Reading a nanobody interface on a HIT-like protein

The target is a putative 13.2 kDa HIT-like protein from the hisE 3' region. The binding site brings together a short helix near its N terminus, neighbouring loops and several strand residues, offering both hydrophobic and acidic side chains.

Target sequence: MSNKSYDGNNIFAQILRGELPCEKVHENERVLAFYDKYPDAPVHILVVPKSQYTSYDDFILKASAEEIVNFFKTVREITHKYNGYRLVTNYGENGEQVIPHFHVNILGGKRLGKHVSL

Starting nanobody, 123 residues: QVKLEESGGGSVQAGGSLRLSCAASGHTIKYYLMGWFRQVPGKEREGVARIVNGGTTTWYADSVRDRFTISQDNAKNTVYLQMNSLKLEDTAIYYCTLKLSSLGWGSGGGAVWGQGTQVTVSS

Structure prediction before any mutation:
């Protein structure tokens, strides 16, 4: 079952409210993208919807088709200049989602190695 | 501006126990992946344990499973590693870590690191 309530104290919510700083990459009416403060690759960008979706599952379940299309087109507006990248979103216990606000990680800037490390 | 300070290391005989603590400042740990790595001099660092989802989800390396327990106290902003049934091969410098994401945890990349605390197990 998807996450049912949104915890507005998470770090992405604080960034969206302007309570914490970020290094902005792109912003439009519904989406904010910014660099990860502790990057896992030379390019590590976080793309978040401004609305309160807890996960990929929650986003797909609750967002309109127009909002979903706009979100991923925004991801493409960011990624088009990179020569190869990985898009990653984590969900749930086995996916080890850390921040309970839906986001997509854009990873790139070098040859990316193994995807999963135990 | 997050800072991690480990404590609780020291010398102990094989079969003994130690409890490591890692106090965080600058940010609440509830929304981070907290973990422990260790390093034997001359060897690569290895992941020991991690805890996520505000303290509800844990993972352990096979070499320490059932002997070590990671936990966290969000009110004290502190993560712990209880080490029981210690063996000579557990001798290492232990580092506390903090990440925003589970991506690439095992490599240690993209993490904030503490200064380390020495654990020495003797026979």
């Amino acid at each position: 079952m998807s996450n049912k309530s949104y915890d507005g104290n998470n770090i992405f919510a604080q960034i969206l409210r302007g309570e914490l700083p970020c290094e902005k990459v792109h912003e439009n009416e519904r989406v904010l993208a910014f660099y990860d403060k502790y990057p896992d690759a030379p390019v590590h960008i976080l793309v978040v919807p401004k609305s309160q979706y807890t996960s990929y599952d929650d986003f797909i379940l609750k967002a309109s088709a127009e909002e979903i299309v706009n979100f991923f087109k925004t991801v493409r507006e960011i990624t088009h200049k990179y020569n190869g990248y990985r898009l990653v979103t984590n969900y749930g216990e086995n996916g080890e989602q850390v921040i309970p606000h839906f986001h997509v990680n854009i990873l790139g800037g070098k040859r990316l190695g193994k995807h999963v490390s135990l | 501006q997050v800072k991690l300070e480990e404590s609780g290391g020291g010398s102990v005989q094989a079969g003994g126990s130690l409890r490591l603590s890692c106090a965080a400042s600058g940010h609440t740990i509830k929304y981070y992946l907290m973990g422990w790595f260790r390093q034997v001099p001359g060897k690569e660092r290895e992941g020991v344990a991690r805890i996520v989802n505000g303290g509800t989800t844990t993972w352990y390396a096979d070499s320490v499973r059932d002997r070590f327990t990671i936990s966290q106290d969000n009110a004290k902003n502190t993560v712990y590693l209880q080490m029981n049934s210690l063996k000579l091969e557990d001798t290492a410098i232990y580092y506390c870590t903090l990440k925003l994401s589970s991506l690439g945890w095992g490599s240690g990349g993209g993490a904030v690191w503490g200064q380390g605390t020495q654990v020495t197990v003797s026979s």

Residues are numbered sequentially along each chain, not by an antibody scheme. All structures and binding effects here are computed, and none has been tested by experiment. Swaps are always in the nanobody, and each design is built from and compared with the current lead, initially the starting sequence.

The first design makes the swap Arg50→Asn in CDR2, where arginine forms a salt bridge with target Glu96. The modelled interaction gets weaker, and the swap is dropped. The variant has no reliable pose, but a short, neutral amide probably cannot replace arginine's reach and charge.

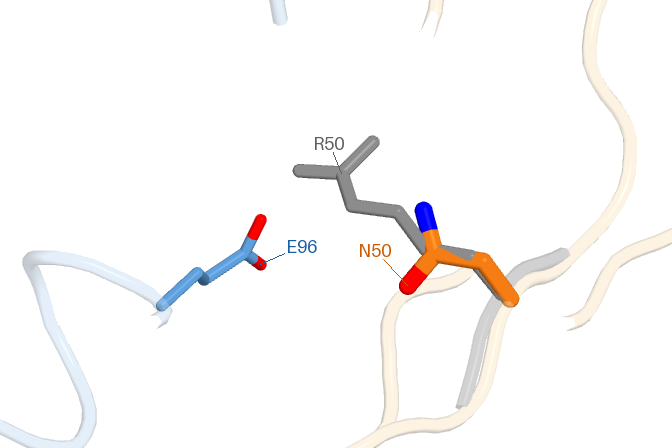
Arg50→Asn near target Glu96, overlaid on the earlier pose, with the old side chain gray, the new one orange and target residues blue. Only one of the repeated predictions is pictured each time, with dashes for its possible hydrogen bonds; the discussion ignores those that don't recur across predictions.

Next, Tyr32→Trp in CDR1 is paired with Ser101→Asn in CDR3. The tyrosine rests on target Ile11, while the serine only grazes target Asp40. The modelled interaction strengthens, making this the current lead. Trp32 spans target Ile11 and Ile99, and Asn101 hydrogen-bonds to the target's Asp40 and Tyr38 backbone while lying against its His44. A broader ring and a longer polar group both plausibly help, though their shares cannot be separated.

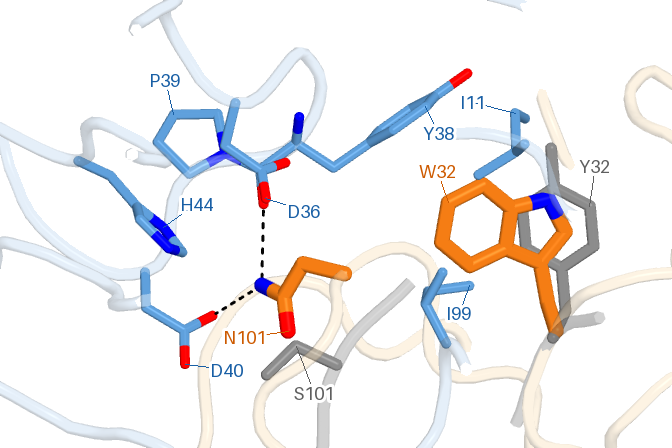
Ser101→Asn and Tyr32→Trp with target Ile11, Tyr38, Asp40, His44 and Ile99.

Arg50→Asp revisits the arginine paired with target Glu96. The modelled interaction becomes much weaker, with no dependable pose. Like asparagine, aspartate gives up the salt bridge, and it probably adds repulsion between two acids. Arg50 stays.

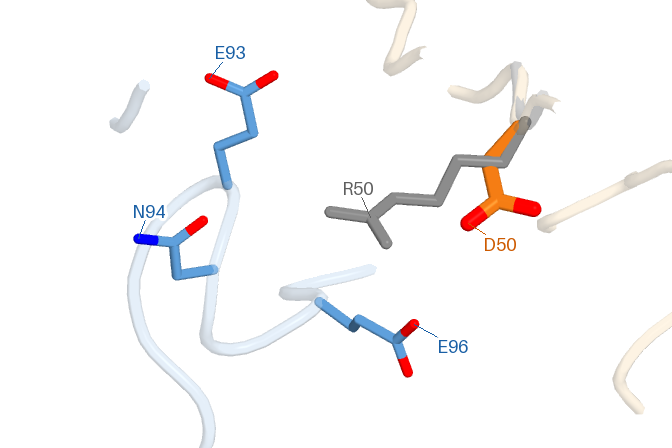
Arg50→Asp overlaid on the earlier pose, near target Glu93, Asn94 and Glu96.

The following design combines Leu100→Tyr and Asn101→Ile in CDR3. The leucine contacts target Tyr38, and the asparagine bonds to that residue's backbone and to target Asp40. A far weaker modelled interaction rules the pair out. Its placement is uncertain, but isoleucine's side chain cannot hydrogen-bond, and tyrosine may be too bulky.

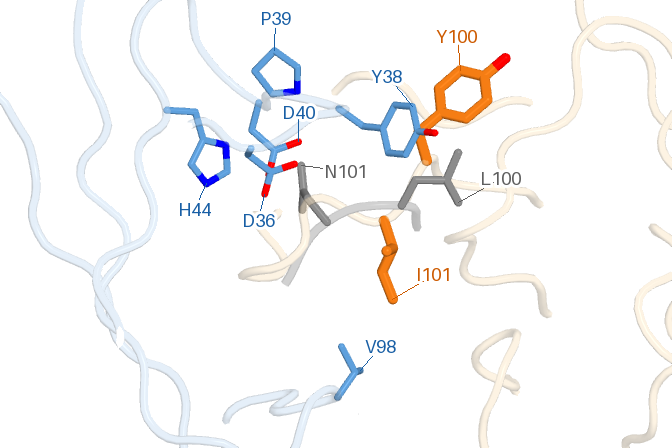
Asn101→Ile and Leu100→Tyr with target Asp36, Tyr38, Asp40 and His44.

Tyr31→Thr and Asn101→His replace a CDR1 tyrosine that hydrogen-bonds to target Gln14, along with the same CDR3 asparagine. The modelled interaction weakens sharply, and neither swap is kept. No clear binding arrangement emerges. Threonine may fall short of Gln14, or histidine may not match the amide's bonding geometry.

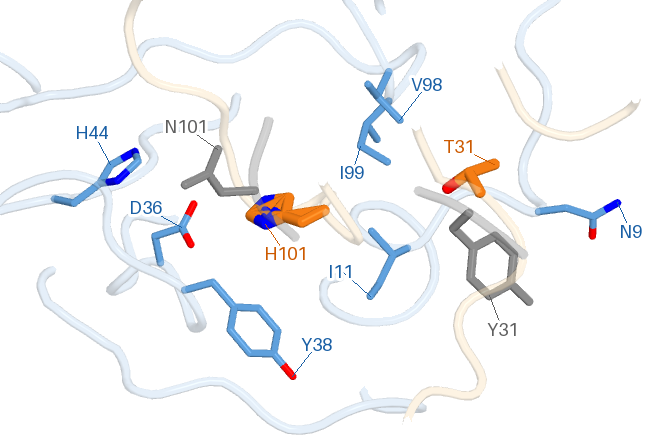
Asn101→His and Tyr31→Thr with target Asn9, Ile11, Tyr38 and His44.

Leu33→Asn in CDR1 comes with Gly106→Glu in CDR3. The leucine just brushes target Val98, and the glycine lies at the fringe of target Glu96, His115 and Ser117. This design is set aside, as its modelled interaction is much weaker. Without a trustworthy pose the cause is open, though a new acid near target Glu96 could be repelled, and Leu33 may support the nanobody's own loops.

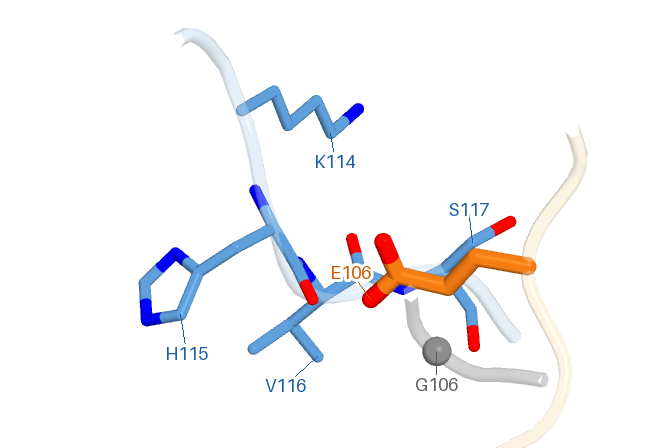
Gly106→Glu overlaid on the earlier pose, beside target Lys114, His115, Val116 and Ser117.

Another design joins Tyr31→Trp with Leu103→Val. The tyrosine bonds to target Gln14, while the CDR3 leucine lies across target Asp40, His44, Val88, Asn105 and Leu107. The modelled interaction gets much stronger, and both swaps enter the current lead. Trp31 keeps a hydrogen bond to Gln14 and also covers target Asn9, Asn10, Ile11 and Leu20, whereas Val103 touches only target Asn105. The nanobody shifts too: Trp32 trades target Ile99 for Lys37 and Tyr38, and Leu100 and Asn101 lose their contacts with Tyr38. The larger ring may anchor CDR1 while the smaller valine lets CDR3 resettle, but neither swap is tested alone.

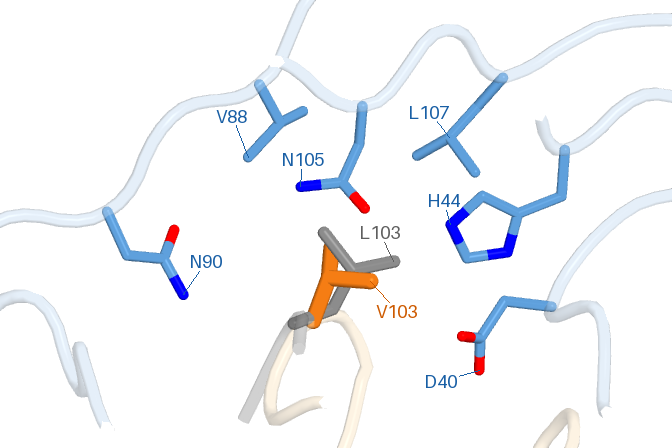
Leu103→Val with target Asp40, His44, Val88, Asn90, Asn105 and Leu107.

Asn101→Ser and Val103→Gly shorten two CDR3 side chains, one now hydrogen-bonded to target Asp36 and the other resting on target Asn105. The result is a far weaker modelled interaction and no settled pose, so the lead stands. Serine may not reach its partner, and glycine removes packing while probably loosening the loop.

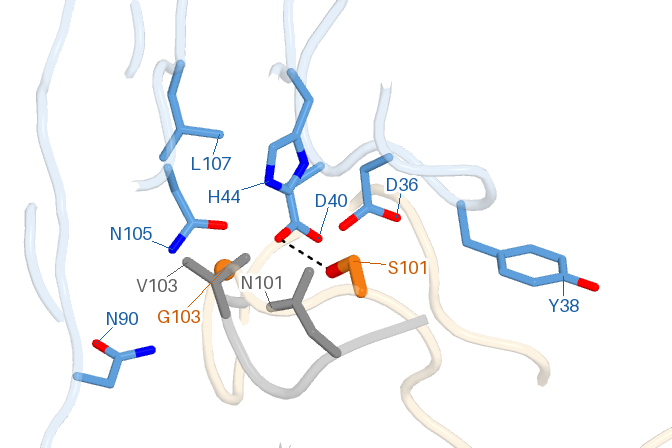
Asn101→Ser and Val103→Gly with target Asp36, Asp40, Asn90 and Asn105.

Trp31→Phe is then tried with Ser102→Gly. The tryptophan covers the patch around target Ile11 and Gln14. The CDR3 serine hydrogen-bonds to the target's Asn90 and Glu96 backbone and touches its Val98. The modelled interaction weakens greatly, and both swaps are discarded. The complex cannot be placed with confidence, but each swap removes a hydrogen-bonding group, so either could be responsible.

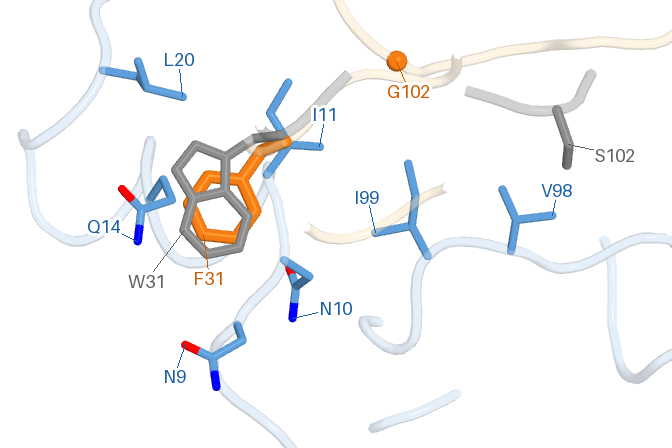
Trp31→Phe and Ser102→Gly overlaid on the earlier pose, with target Ile11, Gln14, Leu20 and Val98.

Gly106→His changes a residue that has no consistent target contact in the current lead. The modelled interaction gets stronger, and the swap is carried forward. His106 lies against target Glu96 and hydrogen-bonds to it, although nanobody Val2 loses a contact with target Tyr38. A hydrogen-bond donor likely suits this acidic neighbour, which would also fit the earlier result with glutamate.

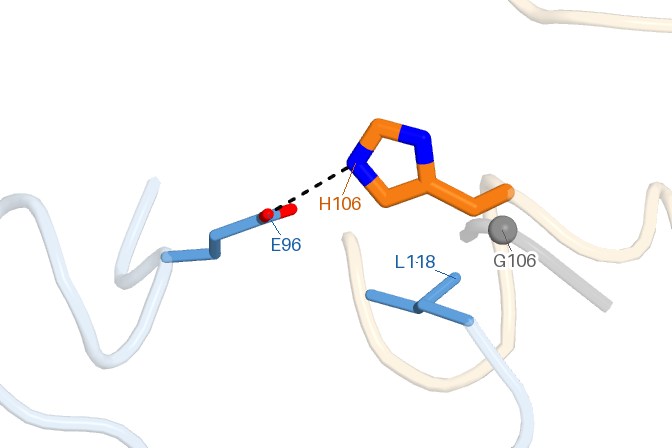
Gly106→His with target Glu96 and Leu118.

Leu98→Met and Ser102→Gly alter a CDR3 leucine that sits against target Tyr38 and the serine bonded to target Asn90 and Glu96. With the modelled interaction much weaker and the pose unresolved, the pair is abandoned. Both designs containing Gly102 fare badly, suggesting that the hydroxyl matters, though each carries a second swap.

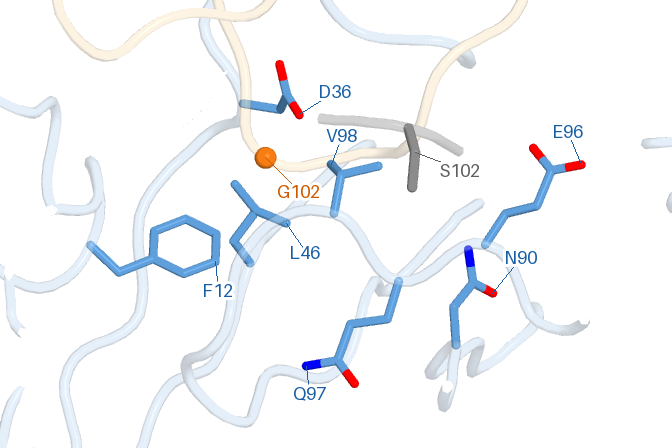
Ser102→Gly overlaid on the earlier pose, with target Asn90, Glu96, Gln97 and Val98.

The next design has Val52→Leu in CDR2, where valine only skims target Val98, and His106→Gln, at the histidine bonded to target Glu96. The modelled interaction is far weaker, leaving the lead unchanged. No convincing pose is found. Flexible glutamine may not reproduce the ring's fit, or leucine may crowd the target loop.

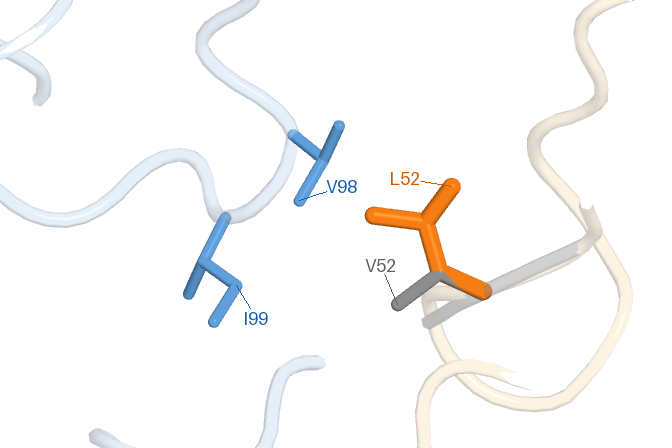
Val52→Leu overlaid on the earlier pose, near target Val98 and Ile99.

Trp31→His alone replaces the ring that spans target Asn9, Asn10, Ile11, Gln14 and Leu20. The modelled interaction gets much weaker, so tryptophan stays. His31 reaches only Ile11, and the nanobody moves. Trp32 leaves target Lys37 and Tyr38, and Asn53 loses its bond to the target Val98 backbone. New contacts elsewhere do not appear to compensate, suggesting that a large ring here steadies the whole interface.

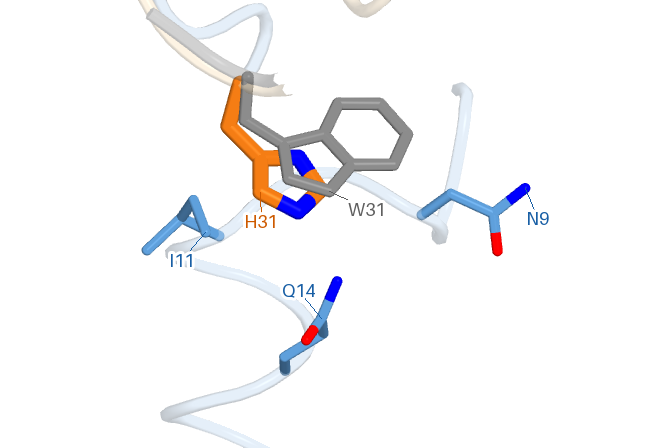
Trp31→His with target Asn9, Ile11 and Gln14, the earlier nanobody overlaid on the new pose.

Leu100→Arg and Ser102→Arg affect the leucine now nestled among target Ile11, Phe12, Asp36 and Leu46, and the serine bonded to target Asn90 and Glu96. A large weakening of the modelled interaction follows, and the design is dropped. Its pose is unreliable, but despite the nearby acids, long charged chains probably fit neither the largely hydrophobic pocket nor the serine's niche.

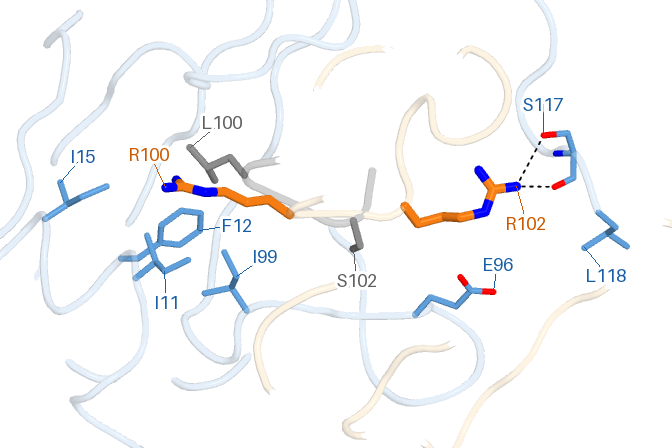
Leu100→Arg and Ser102→Arg with target Ile11, Phe12, Ile15, Glu96 and Ile99.

Asn53→Pro changes a CDR2 residue that hydrogen-bonds to the backbone of target Val98. The modelled interaction becomes far weaker, and asparagine is retained. Proline still touches Val98 but cannot donate a hydrogen bond, and it may reshape the loop. Some packing is gained elsewhere, yet Trp31 loses target Gln14 and Leu20, so the cost seems to spread to CDR1.

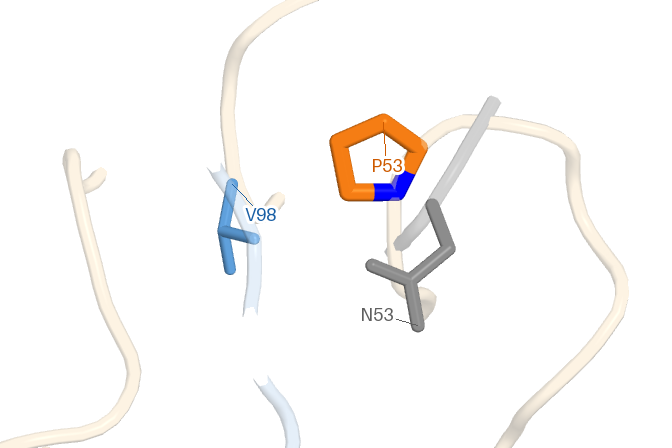
Asn53→Pro beside target Val98, the earlier nanobody overlaid on the new pose.

The best design overall carries Tyr31→Trp, Tyr32→Trp, Ser101→Asn, Leu103→Val and Gly106→His. Its modelled interaction is much stronger than the starting one, and its interface is confidently predicted.

Final nanobody: QVKLEESGGGSVQAGGSLRLSCAASGHTIKWWLMGWFRQVPGKEREGVARIVNGGTTTWYADSVRDRFTISQDNAKNTVYLQMNSLKLEDTAIYYCTLKLNSVGWHSGGGAVWGQGTQVTVSS

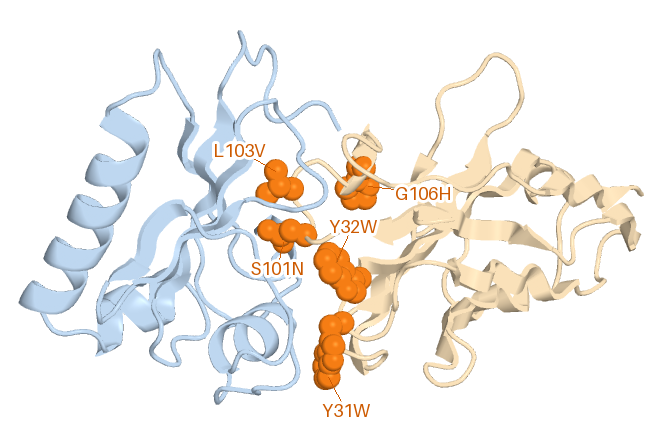
The final complex, target in pale blue and nanobody in pale orange, with side chains that differ from the start as orange spheres.

The predictions favor large aromatics in CDR1: Trp31 over the patch around target Ile11 and Gln14, and Trp32 against target Ile11, Lys37 and Tyr38. Target Glu96 is best served by a positive charge and a hydrogen-bond donor, here Arg50 and His106, while Asn53 bonds to the target Val98 backbone. In CDR3, Lys99 pairs with target Asp40, though it is never varied, and Leu100 fills the pocket by target Phe12 and Leu46. Compact residues follow: Asn101, which in the final model bonds to target His103 and Asn105, then Ser102 and Val103.

The models argue against acids near target Glu96, a small side chain at nanobody position 31 and proline at 53. Bulky or charged replacements at 100 and 102, and glycine at 102 or 103, also look unfavorable, though that evidence comes only from paired swaps.